# Minibinder design against a Prevotellaceae four helix bundle protein

The target is a four helix bundle protein from Prevotellaceae, or possibly one domain of it.

Target sequence: MELFYYRRLDVYRDAKQLAVNINEVLKSFPKEERYALTSQLQRASTSVMFNIAEGFGRYSSKERTHFLDIANGSLMEVSSQIELAEAYHYISTTQREEFDNQILSIVKQLAGLRKALLQSPNSSSLITK

Starting binder sequence: PSPETVERVREGAEARLELMRRLGVDYDPDEDDSAARAAASLREHHPEDADPVLFLLDMALFVEHGQVSPELMAEHDEAVERVREAIARQ

Backbone model:
Amino acid sequence: MELFYYRRLDVYRDAKQLAVNINEVLKSFPKEERYALTSQLQRASTSVMFNIAEGFGRYSSKERTHFLDIANGSLMEVSSQIELAEAYHYISTTQREEFDNQILSIVKQLAGLRKALLQSPNSSSLITK
Amino acid sequence: PSPETVERVREGAEARLELMRRLGVDYDPDEDDSAARAAASLREHHPEDADPVLFLLDMALFVEHGQVSPELMAEHDEAVERVREAIARQ
Repeated sequence: MELFYYRRLDVYRDAKQLAVNINEVLKSFPKEERYALTSQLQRASTSVMFNIAEGFGRYSSKERTHFLDIANGSLMEVSSQIELAEAYHYISTTQREEFDNQILSIVKQLAGLRKALLQSPNSSSLITK
Repeated sequence: PSPETVERVREGAEARLELMRRLGVDYDPDEDDSAARAAASLREHHPEDADPVLFLLDMALFVEHGQVSPELMAEHDEAVERVREAIARQ
């Protein structure tokens, strides 16, 4: 279904997998975090994939880069919250390092797409003309 | 991306351009807002063709910047078939 093609993008799939993986560790957070760190992590981690999808529903480069920038900001939020979760001993150092690797991969993919969206139409010579 | 993938996407882009020409939808790849205007025109005047055409406009971005998967290419090939069917109806 062409309308939903964003679901086939590696960056979207990776962001979805990050959200799923975070949701799994949140099941073990103490109940006193339910309306604090747990809620904040749920919101930030899902915001990454939602803003990627929002960006690819737009056809202007300005709007697309806006939503990709929001997604990147949410990734930084997740990285900070995961570091705090490690400091609170809710996740292990190994788990935090695994999340860091997932976040870094998505950041690199978003940076590549953002650069492409800001390039002049003449910088992509393989297909676009 | 493989030379085969690039050629498939180039053929899809050619089919897309042909359909846009037959539908009278103006598109200039060198103009920043052209895709947004083409999208509005397609959705208003040719809603049955809008989604496959607009998806094919995006494929070059995805292929050239490493956002390619077998599932995306299957979606691409389906969109090309829909565009070719639409051309045949013109």

All structures and effects on binding described here are computed predictions, and none has been measured.

## Around target Tyr59 and Ile127

Following Leu54Thr in binder helix 3, predicted binding is reduced relative to the starting design, which is the incumbent. Leu54 rests against target Tyr59, whereas the threonine design cannot be placed reliably on the target. Threonine is shorter and more polar, so it probably covers the aromatic ring less well.

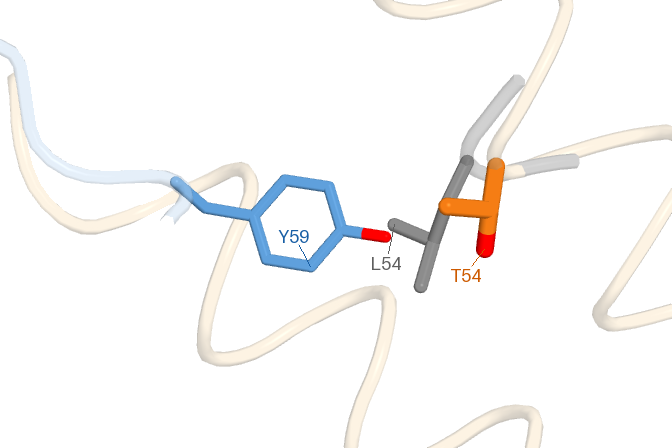
Leu54Thr beside target Tyr59, with the old side chain in gray, the new one in orange and target residues in blue. The close-ups each come from a single predicted structure, whose polar contacts are dashed; the discussion ignores those that don't recur across predictions.

For the Leu54Ile design, predicted affinity also falls, again without a trustworthy binding mode. Isoleucine is as large and hydrophobic as leucine, but like threonine it branches next to the backbone. Together, these designs suggest that the contact with Tyr59 depends on leucine's shape as well as its nonpolar character.

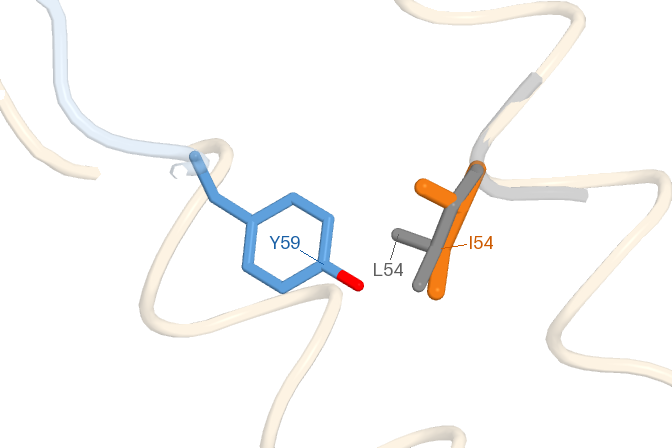
Leu54Ile beside target Tyr59.

With Val9Leu in binder helix 1, the design is expected to track the incumbent closely. Val9 lies against target Ile127, and leucine offers a longer side chain of similar chemistry. Its position on the target is uncertain, so there is no telling whether that contact survives. The starting design remains the incumbent.

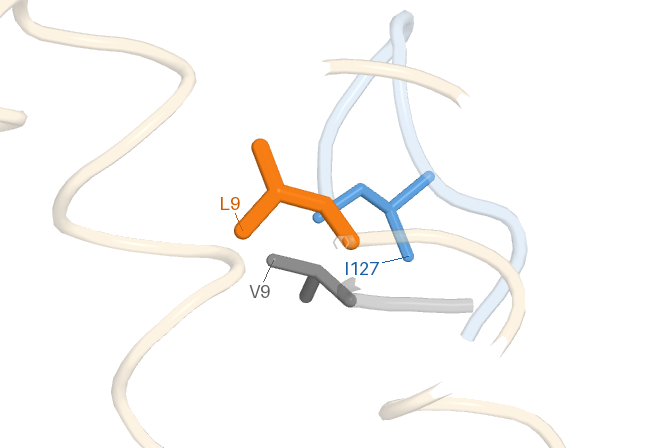
Val9Leu beside target Ile127.

## The patch around target Tyr5

Following Asp58Glu in binder helix 3, modelled binding weakens. Asp58 sits against target Tyr5, hydrogen bonds to it and forms a salt bridge with target Arg64. Glutamate keeps the charge, yet gives no dependable model of the complex. Its extra methylene may carry the carboxylate past the point where it can engage both partners.

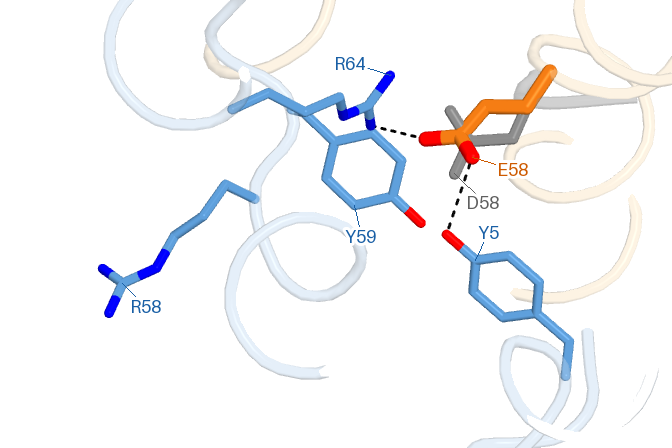
Asp58Glu with target Tyr5, Arg58, Tyr59 and Arg64.

For the design combining Phe55Trp and Asp58Gly, predicted affinity drops. Binder Phe55, also in helix 3, normally lies against target Glu2 and Tyr5, but here the binding mode is unresolved. Tryptophan could crowd that site, while glycine removes the carboxylate at position 58 and tends to loosen a helix. Either substitution could be responsible.

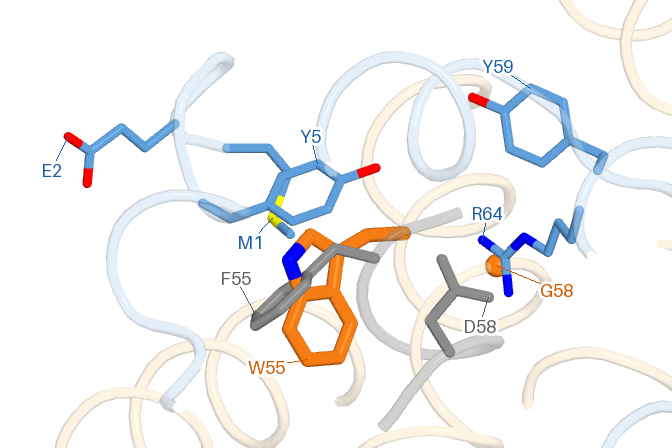
Phe55Trp and Asp58Gly with target Met1, Glu2, Tyr5, Tyr59 and Arg64.

With Phe62Leu and Ser69Thr together, the binder is predicted to outbind the incumbent. Leu62 in helix 3 meets the same hydrophobic group as the phenylalanine did: target Tyr5, Leu9 and Phe56. Thr69, in the following loop, preserves serine's hydrogen bond to the backbone of target Arg8. Elsewhere, binder Leu72 gains contact with Tyr5, the backbone of binder Pro29 hydrogen bonds to target Asn122, and binder Glu71 no longer packs against target Arg13.

A smaller side chain at 62 may let the surfaces settle together, or threonine may steady the loop, but their contributions cannot be separated. Both are carried forward in the new incumbent.

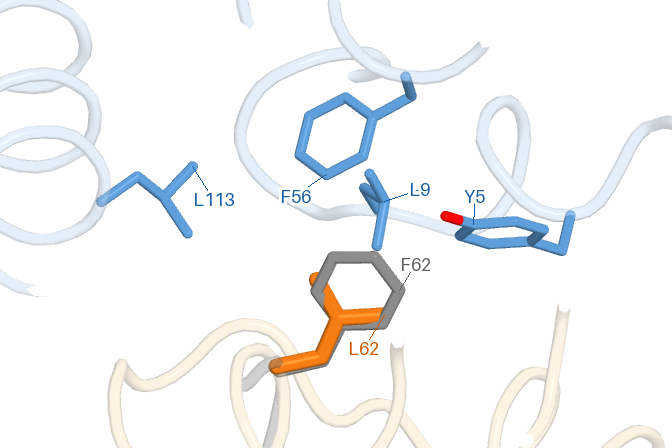
Phe62Leu with target Tyr5, Leu9, Phe56 and Leu113.

Following Asp58Glu on this new background, predicted binding is sharply reduced. Asp58 still links target Tyr5 and Arg64 in the incumbent, and the glutamate design again lacks a reliable placement. The same direction of change on both backgrounds supports the inference that the acid's length matters.

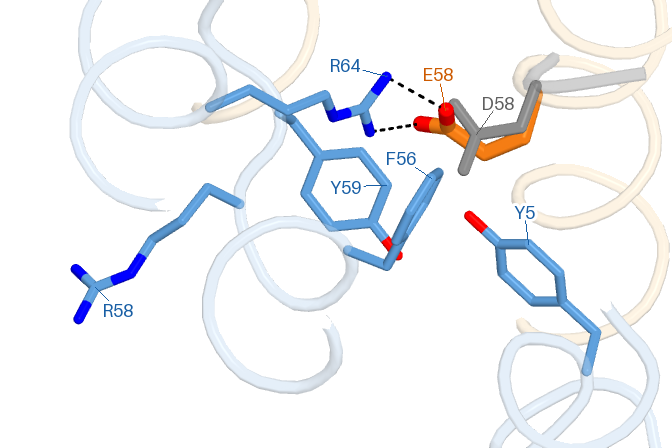
Asp58Glu with target Tyr5, Phe56, Arg58, Tyr59 and Arg64.

For the Phe55Leu design, computed affinity rises greatly. Leucine retains the contacts with target Glu2 and Tyr5. Farther away, binder Arg16 and Glu64 gain hydrogen bonds to the backbone of target Lys129 and Ile127, respectively, while the bond from Pro29 to Asn122 disappears. Since the local partners are unchanged, the contacts do not fully explain the gain. A smaller, more flexible hydrophobic side chain may simply fit better than a rigid ring. Leu55 joins the incumbent.

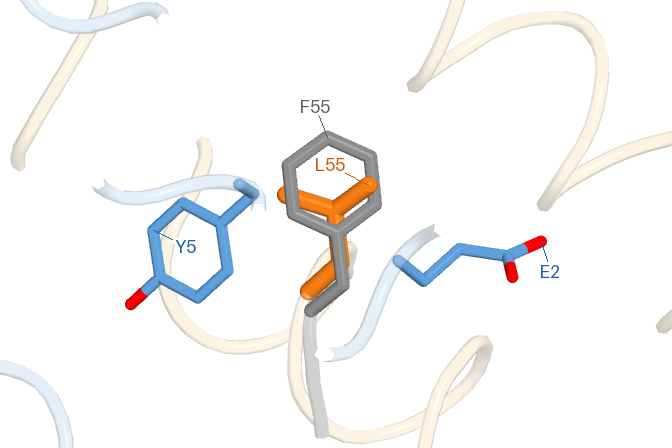
Phe55Leu with target Glu2 and Tyr5.

## The target's N-terminal end

With Pro52Phe in helix 3 and Glu78Trp in helix 4, the binder is expected to underperform the incumbent. Pro52 contacts target Glu2, whereas Phe52 lies against target Leu3. Glu78 only grazes Glu2, and Trp78 reaches target Met1. These hydrophobic pairings look reasonable, but binder Leu55 also shifts from Glu2 to Leu3, and binder Leu72 loses target Leu9. Binder Glu64 moves its hydrogen bond from the backbone of target Ile127 to that of Ser125. One or both large rings may win contacts at the edge by disturbing the central fit.

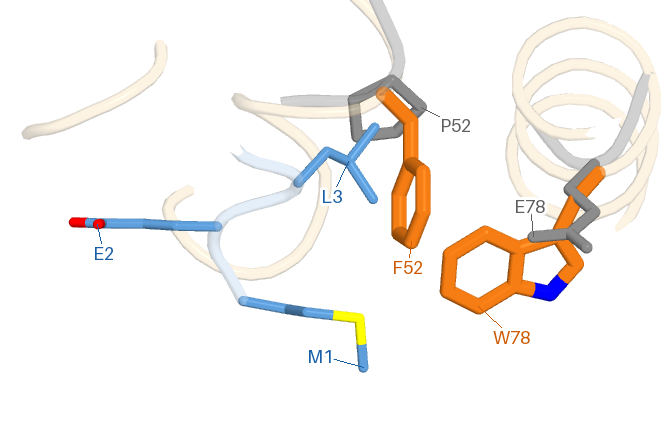
Pro52Phe and Glu78Trp with target Met1, Glu2 and Leu3.

Following Leu55Gln and Ala79Ser, modelled binding is much weaker. In the incumbent, Leu55 covers target Glu2 and Tyr5, and Ala79 in helix 4 touches Glu2. With both made polar, no convincing complex emerges. Burying an amide against Tyr5 without a hydrogen-bond partner would be costly, although this design does not isolate that effect from the serine's.

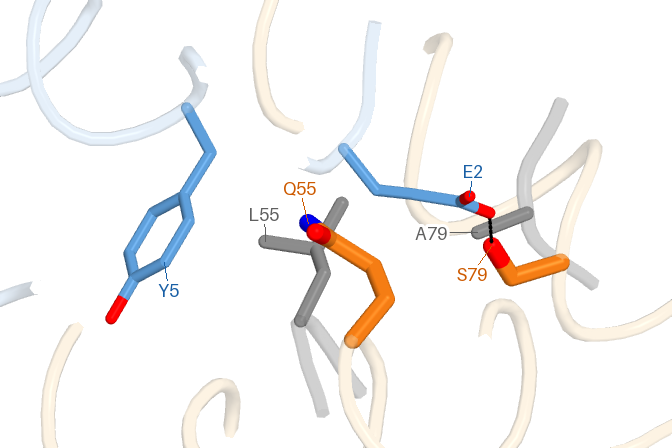
Leu55Gln and Ala79Ser with target Glu2 and Tyr5.

For the Glu75Asp design, predicted affinity stays about level. Glu75, in binder helix 4, lies against target Met1, Glu2 and Arg8, hydrogen bonds to the backbone of the first two and forms a salt bridge with Arg8. It also brings its negative charge close to that of Glu2. Aspartate keeps the Met1 hydrogen bond and the interactions with Arg8, but gives up the rest. Its repulsion with Glu2 goes too, though binder Glu78 now approaches that residue. The gains and losses may cancel, and the incumbent keeps Glu75.

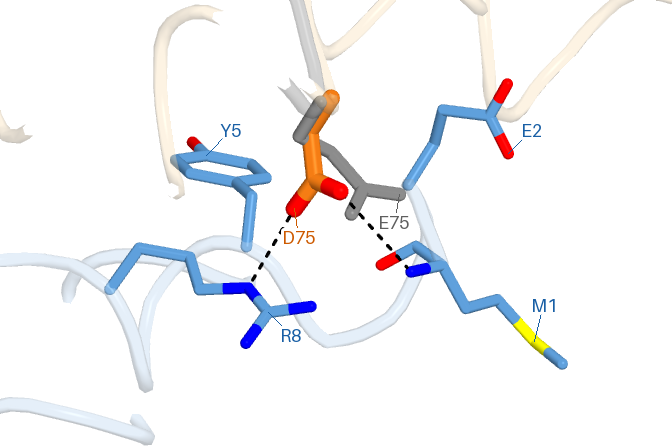
Glu75Asp with target Met1, Glu2, Tyr5 and Arg8.

## The region of target Leu9 and Val11

With Gln67Ala and Leu72Val, the binder is predicted to fall far short of the incumbent. Gln67, in the loop after helix 3, hydrogen bonds to the backbone of target Asp10 and Val11 and to target Gln109, while nestling against Val11 and target Leu113. Leu72 in helix 4 contacts target Tyr5, Arg8 and Leu9. The shortened side chains leave the binding mode in doubt. Alanine cannot supply the amide's hydrogen bonds and valine has less reach than leucine, so both may contribute.

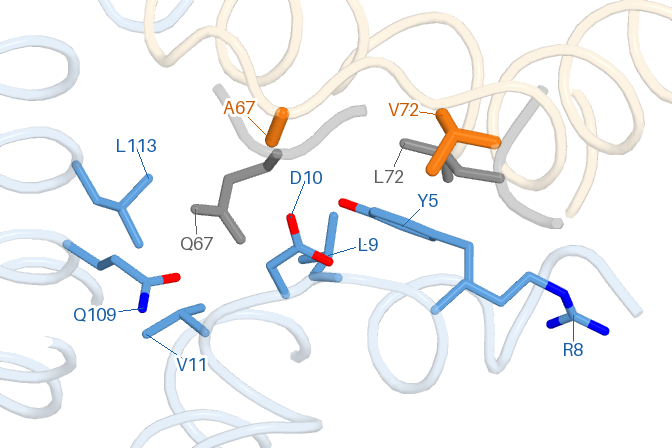
Gln67Ala and Leu72Val with target Tyr5, Arg8, Leu9, Asp10, Val11, Gln109 and Leu113.

Following Leu62Asp, predicted binding drops steeply, and the binder has no well-defined position on the target. Leu62 occupies the patch formed by target Tyr5, Leu9 and Phe56. Phenylalanine and leucine both suit those nonpolar surroundings, whereas aspartate would probably have to shed water with no positive charge to compensate.

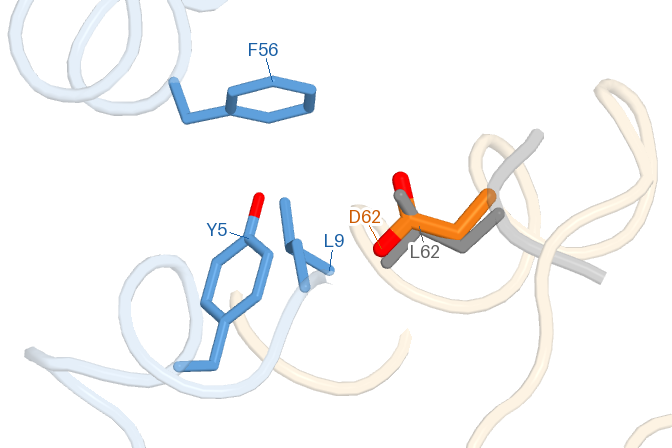
Leu62Asp, laid onto the earlier design's pose, with target Tyr5, Leu9 and Phe56.

For the Gln67Glu design, computed affinity falls a long way. Glutamate loses the glutamine's hydrogen bonds and its packing against target Val11 and Leu113, and it places a negative charge near target Asp10. Binder Leu61 gains contact with target Ala116 and Leu117, and binder His65 moves from Ala116 to Leu113, but binder Glu64 loses its bonds to the backbone of target Leu126 and Ile127. Glutamine and glutamate are nearly the same size, which points to chemistry as the cause: an amide can both donate and accept hydrogen bonds, while a carboxylate only accepts them and repels a nearby acid.

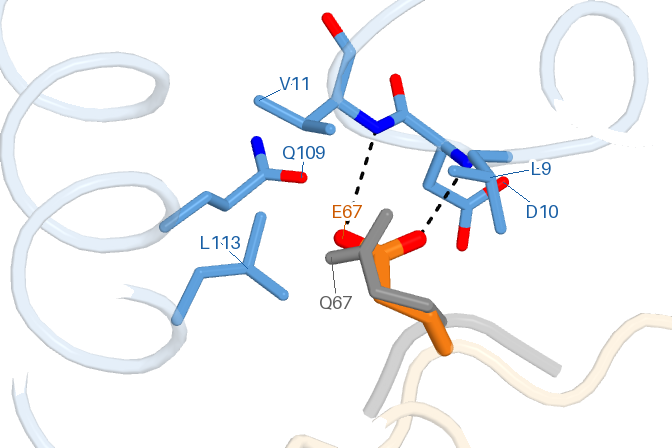
Gln67Glu with target Leu9, Asp10, Val11, Gln109 and Leu113.

## Binder helix 2 and target Tyr59

With Ala35Gly, the binder is expected to bind less well than the incumbent. Both residues make only marginal contact with target Tyr59, but the surroundings change. Binder Ala36 trades its packing on Tyr59 and target Ser60 for a backbone hydrogen bond with Tyr59, and binder Arg16 loses its bond to target Lys129. Binder Val6 gains contact with target Leu126, and binder Asp32 bonds to the backbone of target Ser61. These gains seem insufficient, perhaps because glycine makes helix 2 less stable.

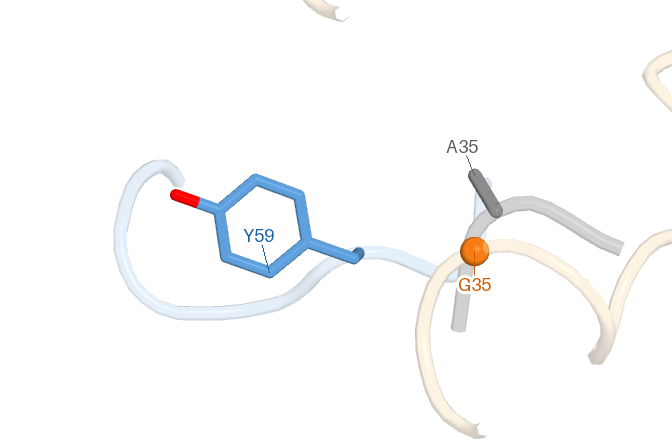
Ala35Gly beside target Tyr59.

Following Arg43Phe, modelled binding is greatly reduced. Binder Arg43 just brushes target Gly57 and Tyr59, and phenylalanine brushes only Tyr59. Binder Pro52 also loses contact with target Glu2. Such small changes do not explain so large an effect. Arginine may help through its charge or by supporting the binder's own fold.

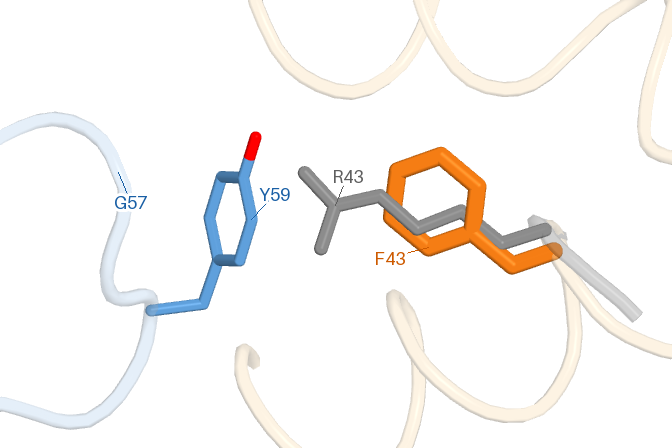
Arg43Phe with target Gly57 and Tyr59.

## Beside target Glu2 and Ala116

For the Ala79Gly design, predicted affinity is roughly unchanged. Alanine's packing against target Glu2 gives way to a hydrogen bond from the glycine backbone to the same residue. Binder Glu78 comes close to Glu2's like charge, and binder His65 loses contact with target Gly112. The methyl group at 79 appears dispensable, but removing it brings no clear benefit, so the incumbent keeps alanine.

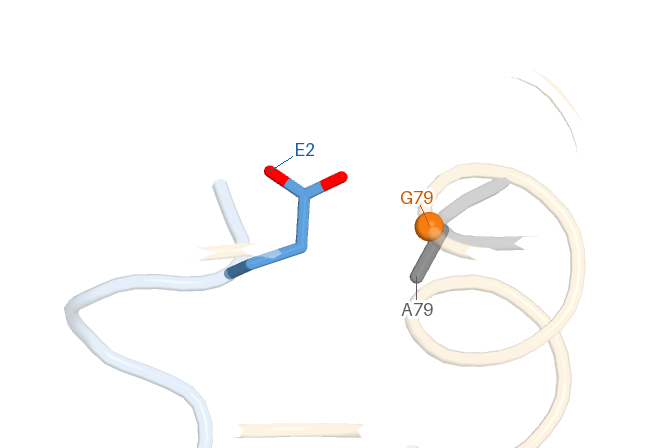
Ala79Gly beside target Glu2.

With His65Ala in helix 3, the binder is predicted to outbind the incumbent by a wide margin. Histidine lies against target Gly112 and Ala116, whereas alanine contacts target Leu113. Binder Leu61 now reaches target Ala116 and Leu117, and binder Glu64 rests on Ala116 while giving up its hydrogen bonds to the backbone of target Leu126 and Ile127. The histidine ring may have held the helices apart, with alanine allowing closer hydrophobic packing. Leu61 gains the same partners in the Gln67Glu design, so that packing probably helps only while the Gln67 network is intact. Ala65 is carried forward.

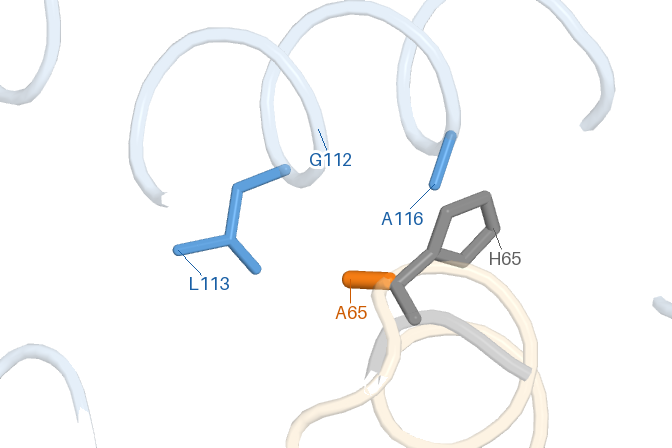
His65Ala with target Gly112, Leu113 and Ala116.

## The resulting design

The best design overall carries Phe55Leu, Phe62Leu, His65Ala and Ser69Thr. Its interface is modelled with confidence, and it is predicted to bind far better than the starting design.

Final binder sequence: PSPETVERVREGAEARLELMRRLGVDYDPDEDDSAARAAASLREHHPEDADPVLLLLDMALLVEAGQVTPELMAEHDEAVERVREAIARQ

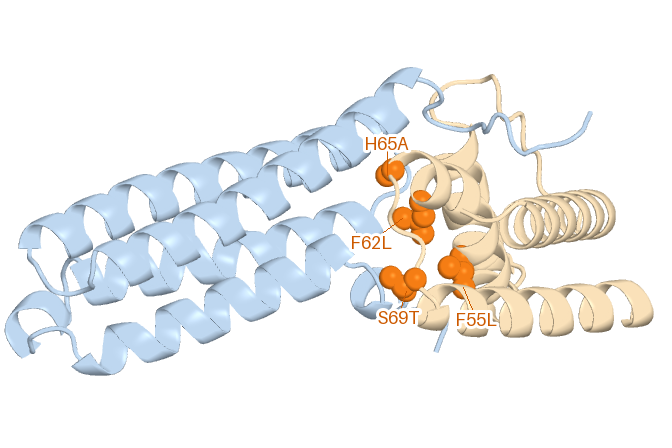
The whole final complex, with the target in pale blue, the binder in pale orange and side chains that differ from the start as orange spheres.

## What this target wants from a binder

The predictions favor an interface carried by binder helix 3, with modestly sized nonpolar side chains. Leucine is preferred at 54 against target Tyr59, and at 55 against target Glu2 and Tyr5. It also suits 62, against target Tyr5, Leu9 and Phe56, although its advantage there appears only together with Thr69. Alanine at 65 seems to leave room for binder Leu61 to meet the target helix bearing Leu113, Ala116 and Leu117. Binder Leu72 extends the hydrophobic surface from helix 4.

Among the polar contacts, the predictions favor aspartate at 58 for target Tyr5 and Arg64, and a neutral glutamine at 67 for target Asp10, Val11 and Gln109. Positions 75 and 79 are more forgiving, accepting either acid and either alanine or glycine, respectively. In helix 2, Ala35 and Arg43 are worth retaining despite their limited contact with the target.

The predictions argue against threonine or isoleucine at 54, a longer acid at 58, negative charge at 62 or 67, and the native rings of the starting design at 55 and 65. Paired substitutions also suggest caution with a polar residue at 55 and with bulky aromatics at 52 and 78, facing the target's N-terminus.